A lone phenylalanine sits among the aspartates and glutamates of a largely helical site on the target, a DUF4259 domain-containing protein from Corynebacterium. The binder is an 88-residue minibinder that meets this acidic surface mainly through its fourth helix. All structures and binding changes here are computed, reflecting how a prediction model rates each variant's interface, and none is measured.

Target sequence: MGAWDIEVLNADINEDFLDELSSLEGEDLVEGVVDAIMLVAKGNATSDEEESNGECAATIASIWAGAPYSASDAIDNYPFIVDPGYDIPEEEFEKMAEPAADILENADTELDLEGYIEVLS

Starting binder: NEEDNVVNLDAVREVRAGLRAGRPRLTLERAEEILTPAGYEVVRHYAKQRISALSAAGRIDEDEAIALRFRTREVGRRLRRRRRERQQ

Co-folded model of the target and the binder:
Amino acid sequence: MGAWDIEVLNADINEDFLDELSSLEGEDLVEGVVDAIMLVAKGNATSDEEESNGECAATIASIWAGAPYSASDAIDNYPFIVDPGYDIPEEEFEKMAEPAADILENADTELDLEGYIEVLS
Amino acid sequence: NEEDNVVNLDAVREVRAGLRAGRPRLTLERAEEILTPAGYEVVRHYAKQRISALSAAGRIDEDEAIALRFRTREVGRRLRRRRRERQQ
Repeated sequence: MGAWDIEVLNADINEDFLDELSSLEGEDLVEGVVDAIMLVAKGNATSDEEESNGECAATIASIWAGAPYSASDAIDNYPFIVDPGYDIPEEEFEKMAEPAADILENADTELDLEGYIEVLS
Repeated sequence: NEEDNVVNLDAVREVRAGLRAGRPRLTLERAEEILTPAGYEVVRHYAKQRISALSAAGRIDEDEAIALRFRTREVGRRLRRRRRERQQ
């Protein structure tokens, strides 16, 4: 149900990443999310933190695309997760959709991520 | 720590010079060593602009540009993490 988003968005390993994203706005925020997704999806991550940041970013992309999300401290602290405050151009979102879905399909979890993956087309 | 909120102008100049010379990877490694969090805020926009220019000129490919932009943000994250840890 909502255990995945609570786990990934509230994980300590992602806190610094989310703090940085919170200092970004508009296309810079979206670029930060896209870069984290692409780094992992292309196999260029060099640490557990970068891998986890990519999973976190992919989940954010799903939520932006309409996936359900749970009330949690992360949403309270990082409202951009639900509302980026910027109309993301379709062509910019399309850059990250399939890579984000690939990350979530390969996530090492027993949780059902179909709701996150389906919204990414 | 008050020192973390100070911009070292020599460090900023060194980082900007390396970025201007087209050596972003080595320069970002050096930046993490010599910048404060405040100094990072002074250079981050320029670093992004220089990476974009190298990519547009074909001197780095898209994968490198993505990695370098991520690394630029990562420098800021690591500097802020160190500041937070010193304040404990």

Each trial makes one or more swaps in the incumbent, the best binder so far, and is compared with it.

## Trial 1: R81M

What does R81M do near the end of helix 4? Predicted affinity is lower. Arg81 forms salt bridges with the target's Asp16 and Glu49, whereas methionine only grazes Asp16, so the lost charge is the likely cost.

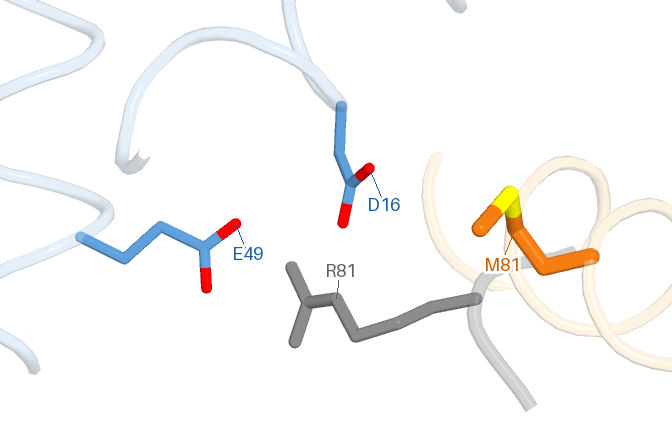
R81M beside target Asp16 and Glu49, with the old side chain gray, the new one orange and target residues blue. Only one of the repeated predictions is pictured each time, with dashes for its possible hydrogen bonds; a bond that most other predictions lack is treated as absent in the text.

## Trial 2: R44A

How does R44A fare on helix 3? The calculation disfavors it. Arg44 just brushes the target's Leu24, yet the alanine variant cannot be placed reliably. So faint a contact hardly explains the result, though longer-range attraction to the acidic target may contribute.

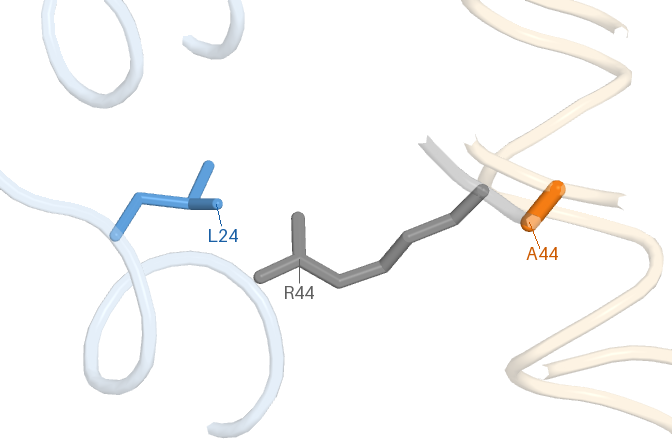
R44A near target Leu24.

## Trial 3: Y40M

What about Y40M, one turn earlier? This variant is predicted to bind far more tightly and becomes the incumbent. Neither side chain keeps a contact with the target, but the binder's Phe70 gains packing against target Asp35, and its Glu74 against target Glu50. The effect appears indirect, perhaps through how the helices settle together.

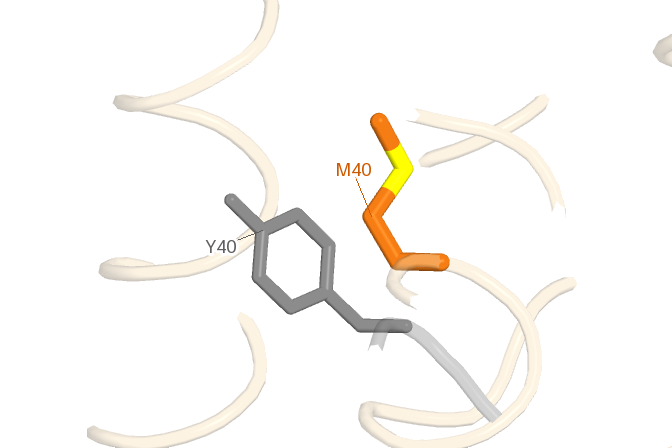
Y40M, with no target residue close enough to draw.

## Trial 4: F70N

What follows from F70N, in the middle of helix 4? It is predicted to be very damaging. Phe70 rests against the target's Asp35, Ala36, Leu39 and Glu50, and with asparagine no dependable complex emerges. A small polar amide is probably poor cover for the nonpolar patch at Ala36 and Leu39.

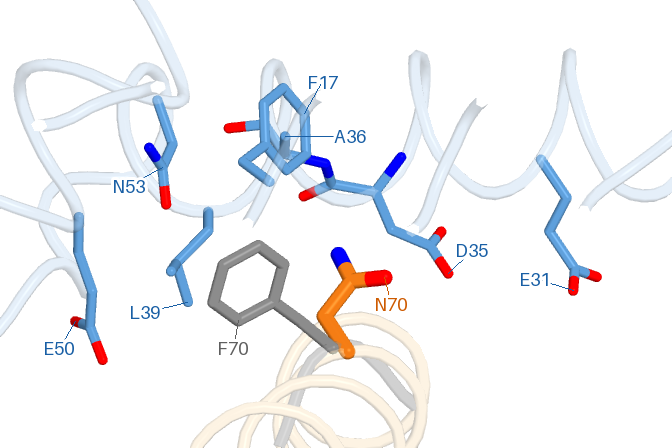
F70N laid onto the incumbent's pose, near target Phe17, Asp35, Ala36, Leu39 and Glu50.

## Trial 5: R69L+F70L

How do two adjacent leucines, R69L+F70L, compare? Predicted affinity is much lower, and the binder's placement becomes uncertain. The pair removes both the aromatic ring and Arg69's salt bridges to target Glu31 and Asp35, so the loss cannot be assigned to one swap.

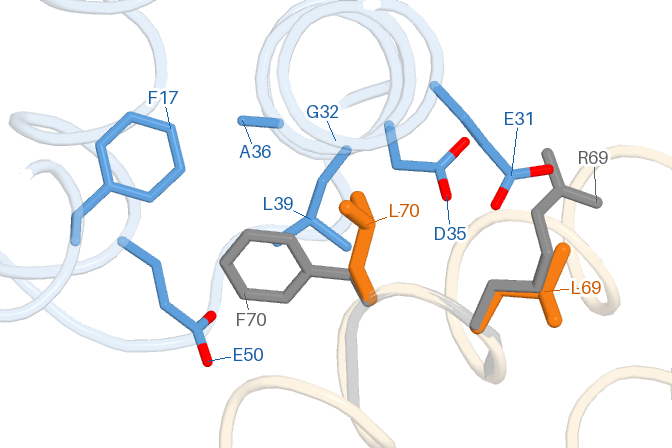
R69L+F70L overlaid on the incumbent's pose, with target Glu31, Asp35, Ala36 and Leu39.

## Trial 6: R69T

And R69T on its own? It is strongly disfavored by the calculation. Arg69 lies along the target's Glu31 and Asp35 and pairs with both charges, while the threonine variant has no convincing docked position. Threonine presumably lacks the reach and charge to span the two acids.

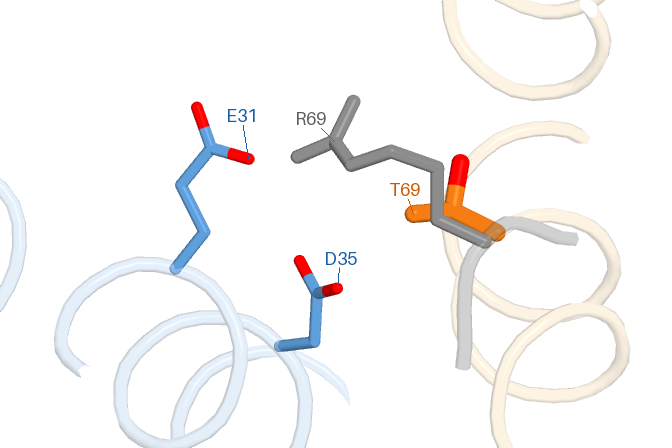
R69T facing target Glu31 and Asp35.

## Trial 7: R77K

What happens when R77K exchanges one basic residue for another on helix 4? The variant is predicted to bind far more weakly. Arg77 lies across target Asp16, Phe17 and Glu20, forming a salt bridge with Glu20. Lysine keeps only the Asp16 packing and pairs with target Glu49 instead, while the binder's Lys48 loses its bridges to target Asp28 and Glu31. Charge alone seems insufficient here.

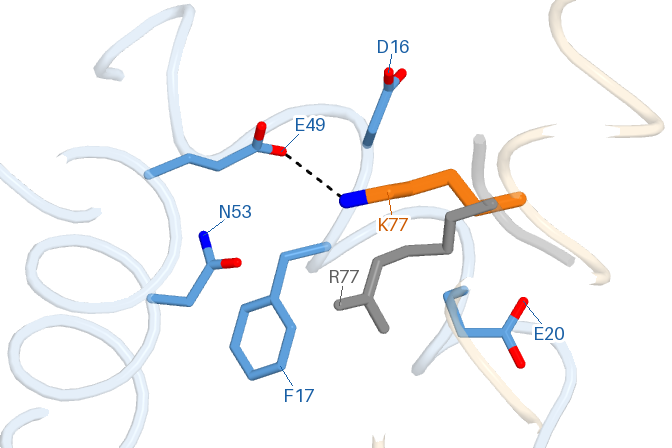
R77K among target Asp16, Phe17, Glu20 and Glu49.

## Trial 8: F70W+R71H

Where does F70W+R71H rank? The pair is predicted to be very harmful, leaving no reliable binding arrangement. Tryptophan may be too bulky for Phe70's place, and histidine is unlikely to reproduce Arg71's salt bridge to target Glu50 and hydrogen bond to the backbone of target Asn44. Either swap could be responsible.

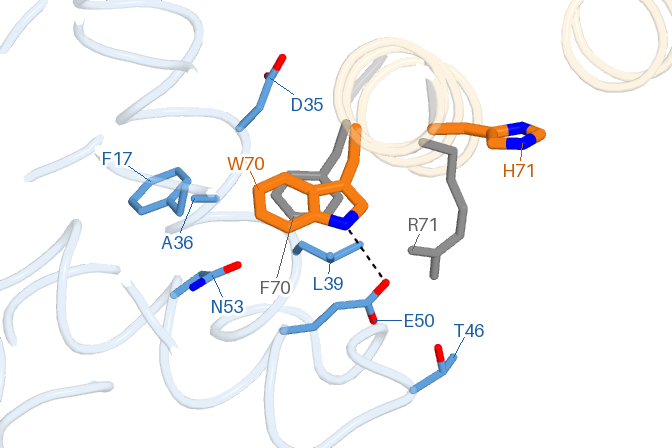
F70W+R71H with target Phe17, Ala36, Leu39 and Glu50.

## Trial 9: R69M+R81N

What comes of R69M+R81N, toward opposite ends of helix 4? Predicted affinity is far lower, and the complex is poorly defined. Neither neutral side chain can replace the salt bridges from Arg69 to target Glu31 and Asp35, or from Arg81 to target Asp16 and Glu49. Earlier single swaps suggest that both losses matter.

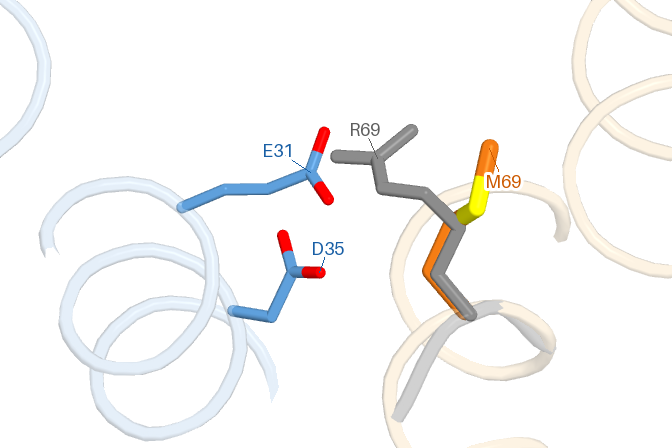
R69M superimposed on the incumbent's pose, beside target Glu31 and Asp35.

## Trial 10: R73L+R84N

What about two other arginines on that helix, with R73L+R84N? Predicted affinity is higher, and both swaps join Y40M in the incumbent. Leu73 gives up arginine's bridges to target Glu31 and Asp35 and only skims Glu20, while Asn84 lets go of target Asp16.

Elsewhere, the binder's Lys48 and Arg71 each lose a salt bridge, but its Arg44 and His45 gain hydrogen bonds to target Ser23 and Asp28, respectively. A better seating of helix 3 may outweigh the losses, although neither swap can be credited alone.

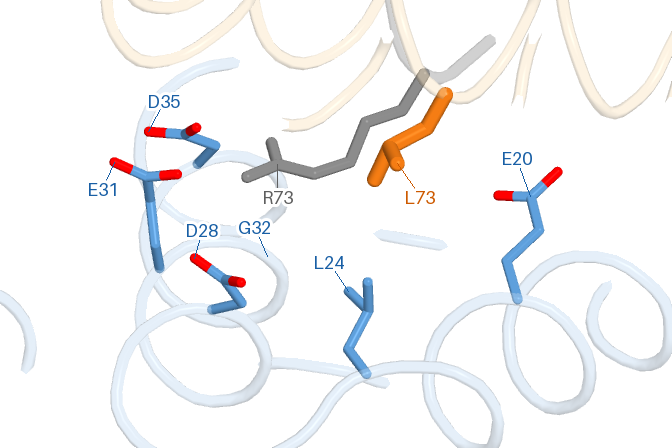
R73L amid target Glu20, Leu24, Glu31 and Asp35.

## Trial 11: E74Y

How does E74Y, midway along helix 4, turn out? It is predicted to be highly damaging. Glu74 touches target Glu50 despite their like charges. Tyrosine removes that apparent repulsion and hydrogen-bonds to target Asn53, but the binder's Arg77 loses its own bond to Asn53, and its Arg44 loses those to target Ser23. The larger ring may disturb the surrounding fit.

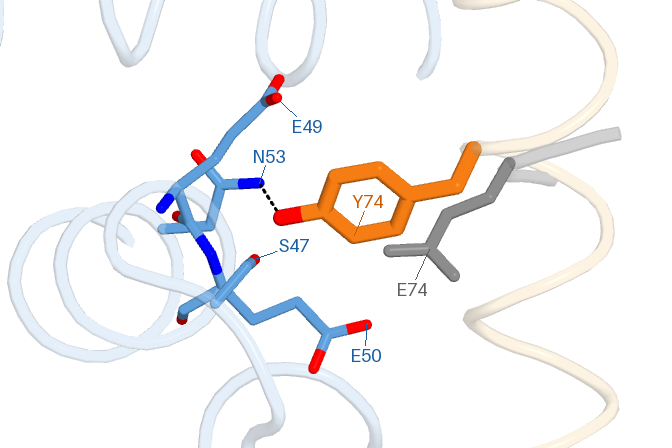
E74Y near target Glu49, Glu50 and Asn53.

## Trial 12: L26A

What is the effect of L26A in helix 2? The variant is predicted to bind much more weakly. Neither leucine nor alanine steadily touches the target, so the contacts offer no explanation. Leu26 may support the binder's own fold.

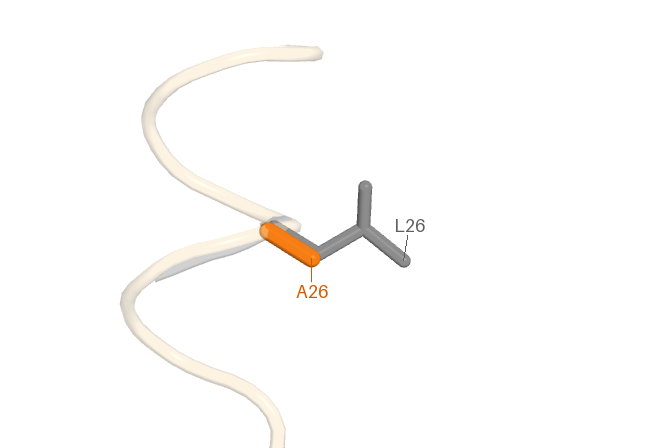
L26A, with no target residue near enough to show.

## Trial 13: I66V+R81H

How does helix 4 take I66V+R81H? The calculation disfavors the pair. Valine retains isoleucine's packing with target Asp35, Met38 and Leu39 but misses Lys42. His81 touches and hydrogen-bonds to target Asp16, replacing salt bridges to Asp16 and Glu49. Both shorter side chains may contribute to the decline.

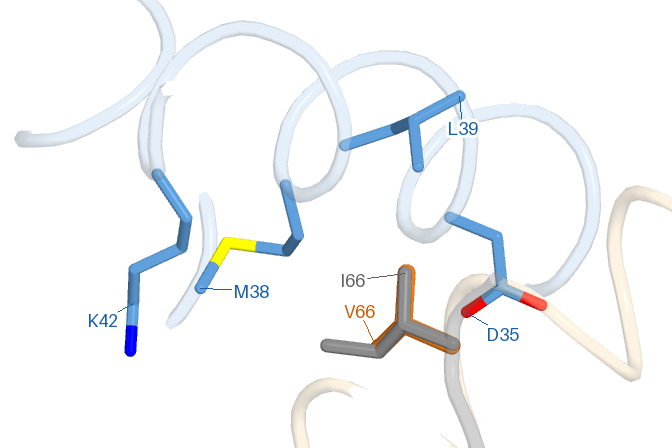
I66V against target Asp35, Met38, Leu39 and Lys42.

## Trial 14: R44L+E74R

What does R44L+E74R do across helices 3 and 4? Predicted affinity is much lower. Leu44 trades hydrogen bonds to target Ser23 for packing against Leu24. Arg74 reaches target Glu20, Glu49 and Asn53, while the binder's Arg80, Arg81 and Arg77 lose their respective links to those residues. The new arginine may compete with its neighbors, though its effect is not isolated.

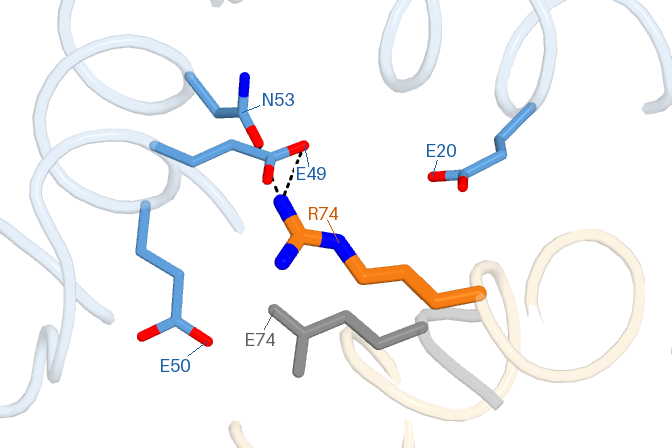
E74R with target Glu20, Glu49, Glu50 and Asn53.

## Trial 15: R80E+R81K

And R80E+R81K, late in helix 4? The combination is predicted to be very harmful. Glu80 abandons arginine's salt bridge to target Glu20, and Lys81 holds target Asp16 but loses Glu49. Fewer charge pairs and an added acid near an acidic surface plausibly share the blame.

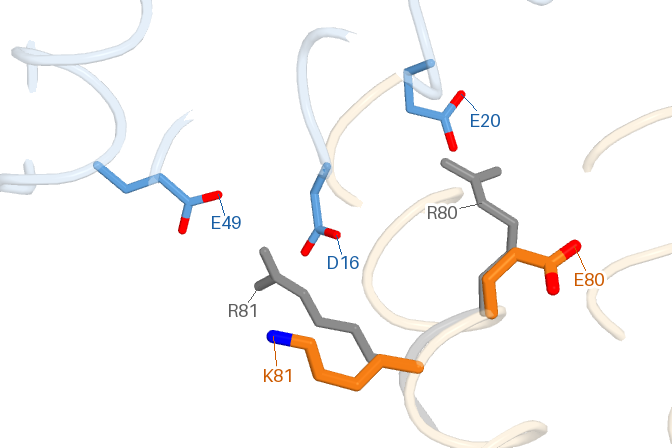
R80E+R81K opposite target Asp16, Glu20 and Glu49.

## Trial 16: F70N+R77L

What if asparagine at 70 comes with a second swap, as F70N+R77L? The calculation strongly disfavors this variant and cannot settle on its placement. In the incumbent, both Phe70 and Arg77 touch target Phe17 and Asn53. F70N was already very costly alone, so little can be concluded about leucine at 77.

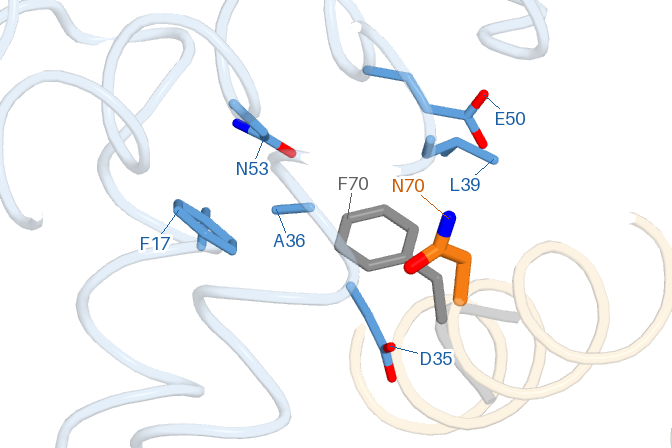
F70N laid onto the incumbent's pose, beside target Phe17, Ala36, Leu39 and Asn53.

## Trial 17: R69H

How does histidine serve in R69H? Predicted affinity is far lower, with no trustworthy bound arrangement. Being shorter than arginine and mostly uncharged at neutral pH, histidine probably cannot maintain the bridges to target Glu31 and Asp35.

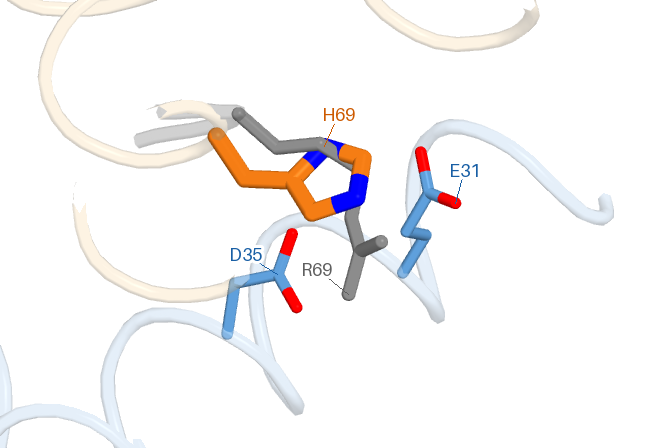
R69H overlaid on the incumbent's pose, facing target Glu31 and Asp35.

## Trial 18: R77M

What does R77M bring? It is predicted to be advantageous and is carried into the incumbent. Methionine gives up arginine's salt bridges to target Glu20 and Glu49 and its hydrogen bond to Asn53, yet preserves the packing across Asp16, Phe17 and Glu20. The binder's Arg44 also settles against target Ser23 and Leu24, and its Lys48 bonds to the backbone of target Asp28.

Lysine, tried in an earlier incumbent, kept the charge but lost much of that packing. Together, the two results suggest that fit matters more than charge at 77.

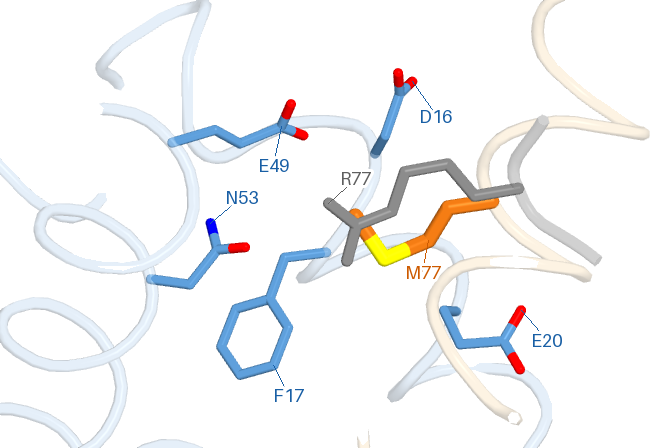
R77M over target Asp16, Phe17 and Glu20.

## Trial 19: L73H

How does L73H compare, one turn away? It is predicted to be tolerated, ranking about level, so the incumbent keeps leucine. Histidine preserves contact with target Glu20 and Leu24, adds a hydrogen bond to Glu20 and touches Gly32. The binder's Asp63 loses its packing against target Lys42, which may offset those gains.

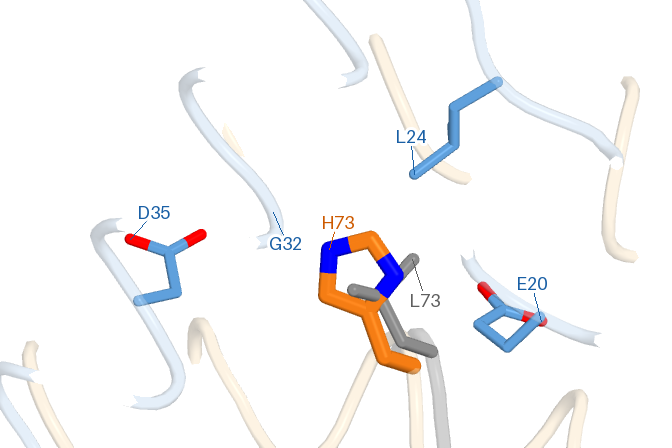
L73H near target Glu20, Leu24 and Gly32.

## The best design and what the target wants

The best design overall carries Y40M+R73L+R77M+R84N and is predicted to bind far more tightly than the start.

Final binder: NEEDNVVNLDAVREVRAGLRAGRPRLTLERAEEILTPAGMEVVRHYAKQRISALSAAGRIDEDEAIALRFRTLEVGMRLRRRRNERQQ

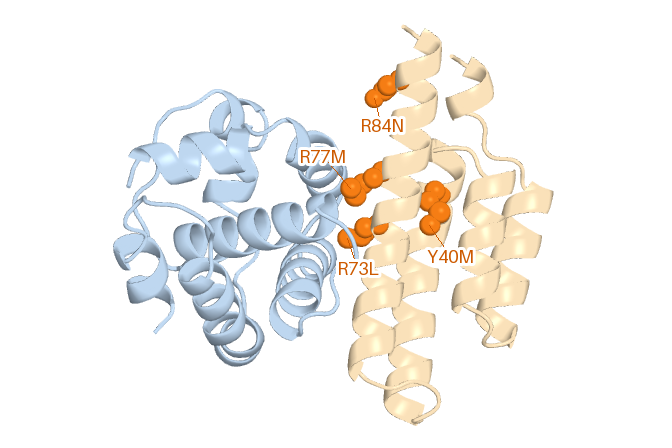
The final complex, with the target pale blue, the binder pale orange and the side chains of Y40M+R73L+R77M+R84N as orange spheres.

The predictions favor a fourth helix with a nonpolar center flanked by arginines. Phe70 covers target Phe17, Ala36 and Leu39, with Ile66 beside it on target Met38 and Leu39. Position 77 suits a long, flexible side chain such as methionine that reaches target Phe17, while 73 accepts leucine or histidine. On the flanks, Arg69 pairs with target Glu31 and Asp35, Arg80 with Glu20, and Arg81 with Asp16 and Glu49. Helix 3 adds polar contacts through Arg44, His45 and Lys48, and away from the target the calculation prefers Met40 and Leu26.

The predictions argue against shortening or neutralizing Arg69 and Arg81, replacing Phe70, trimming Arg44, or putting lysine at 77. They also caution against designing by charge alone: the best design has three fewer arginines than the start, and both variants that replace its Glu74 with a larger residue rank far lower, even though that glutamate sits beside target Glu50.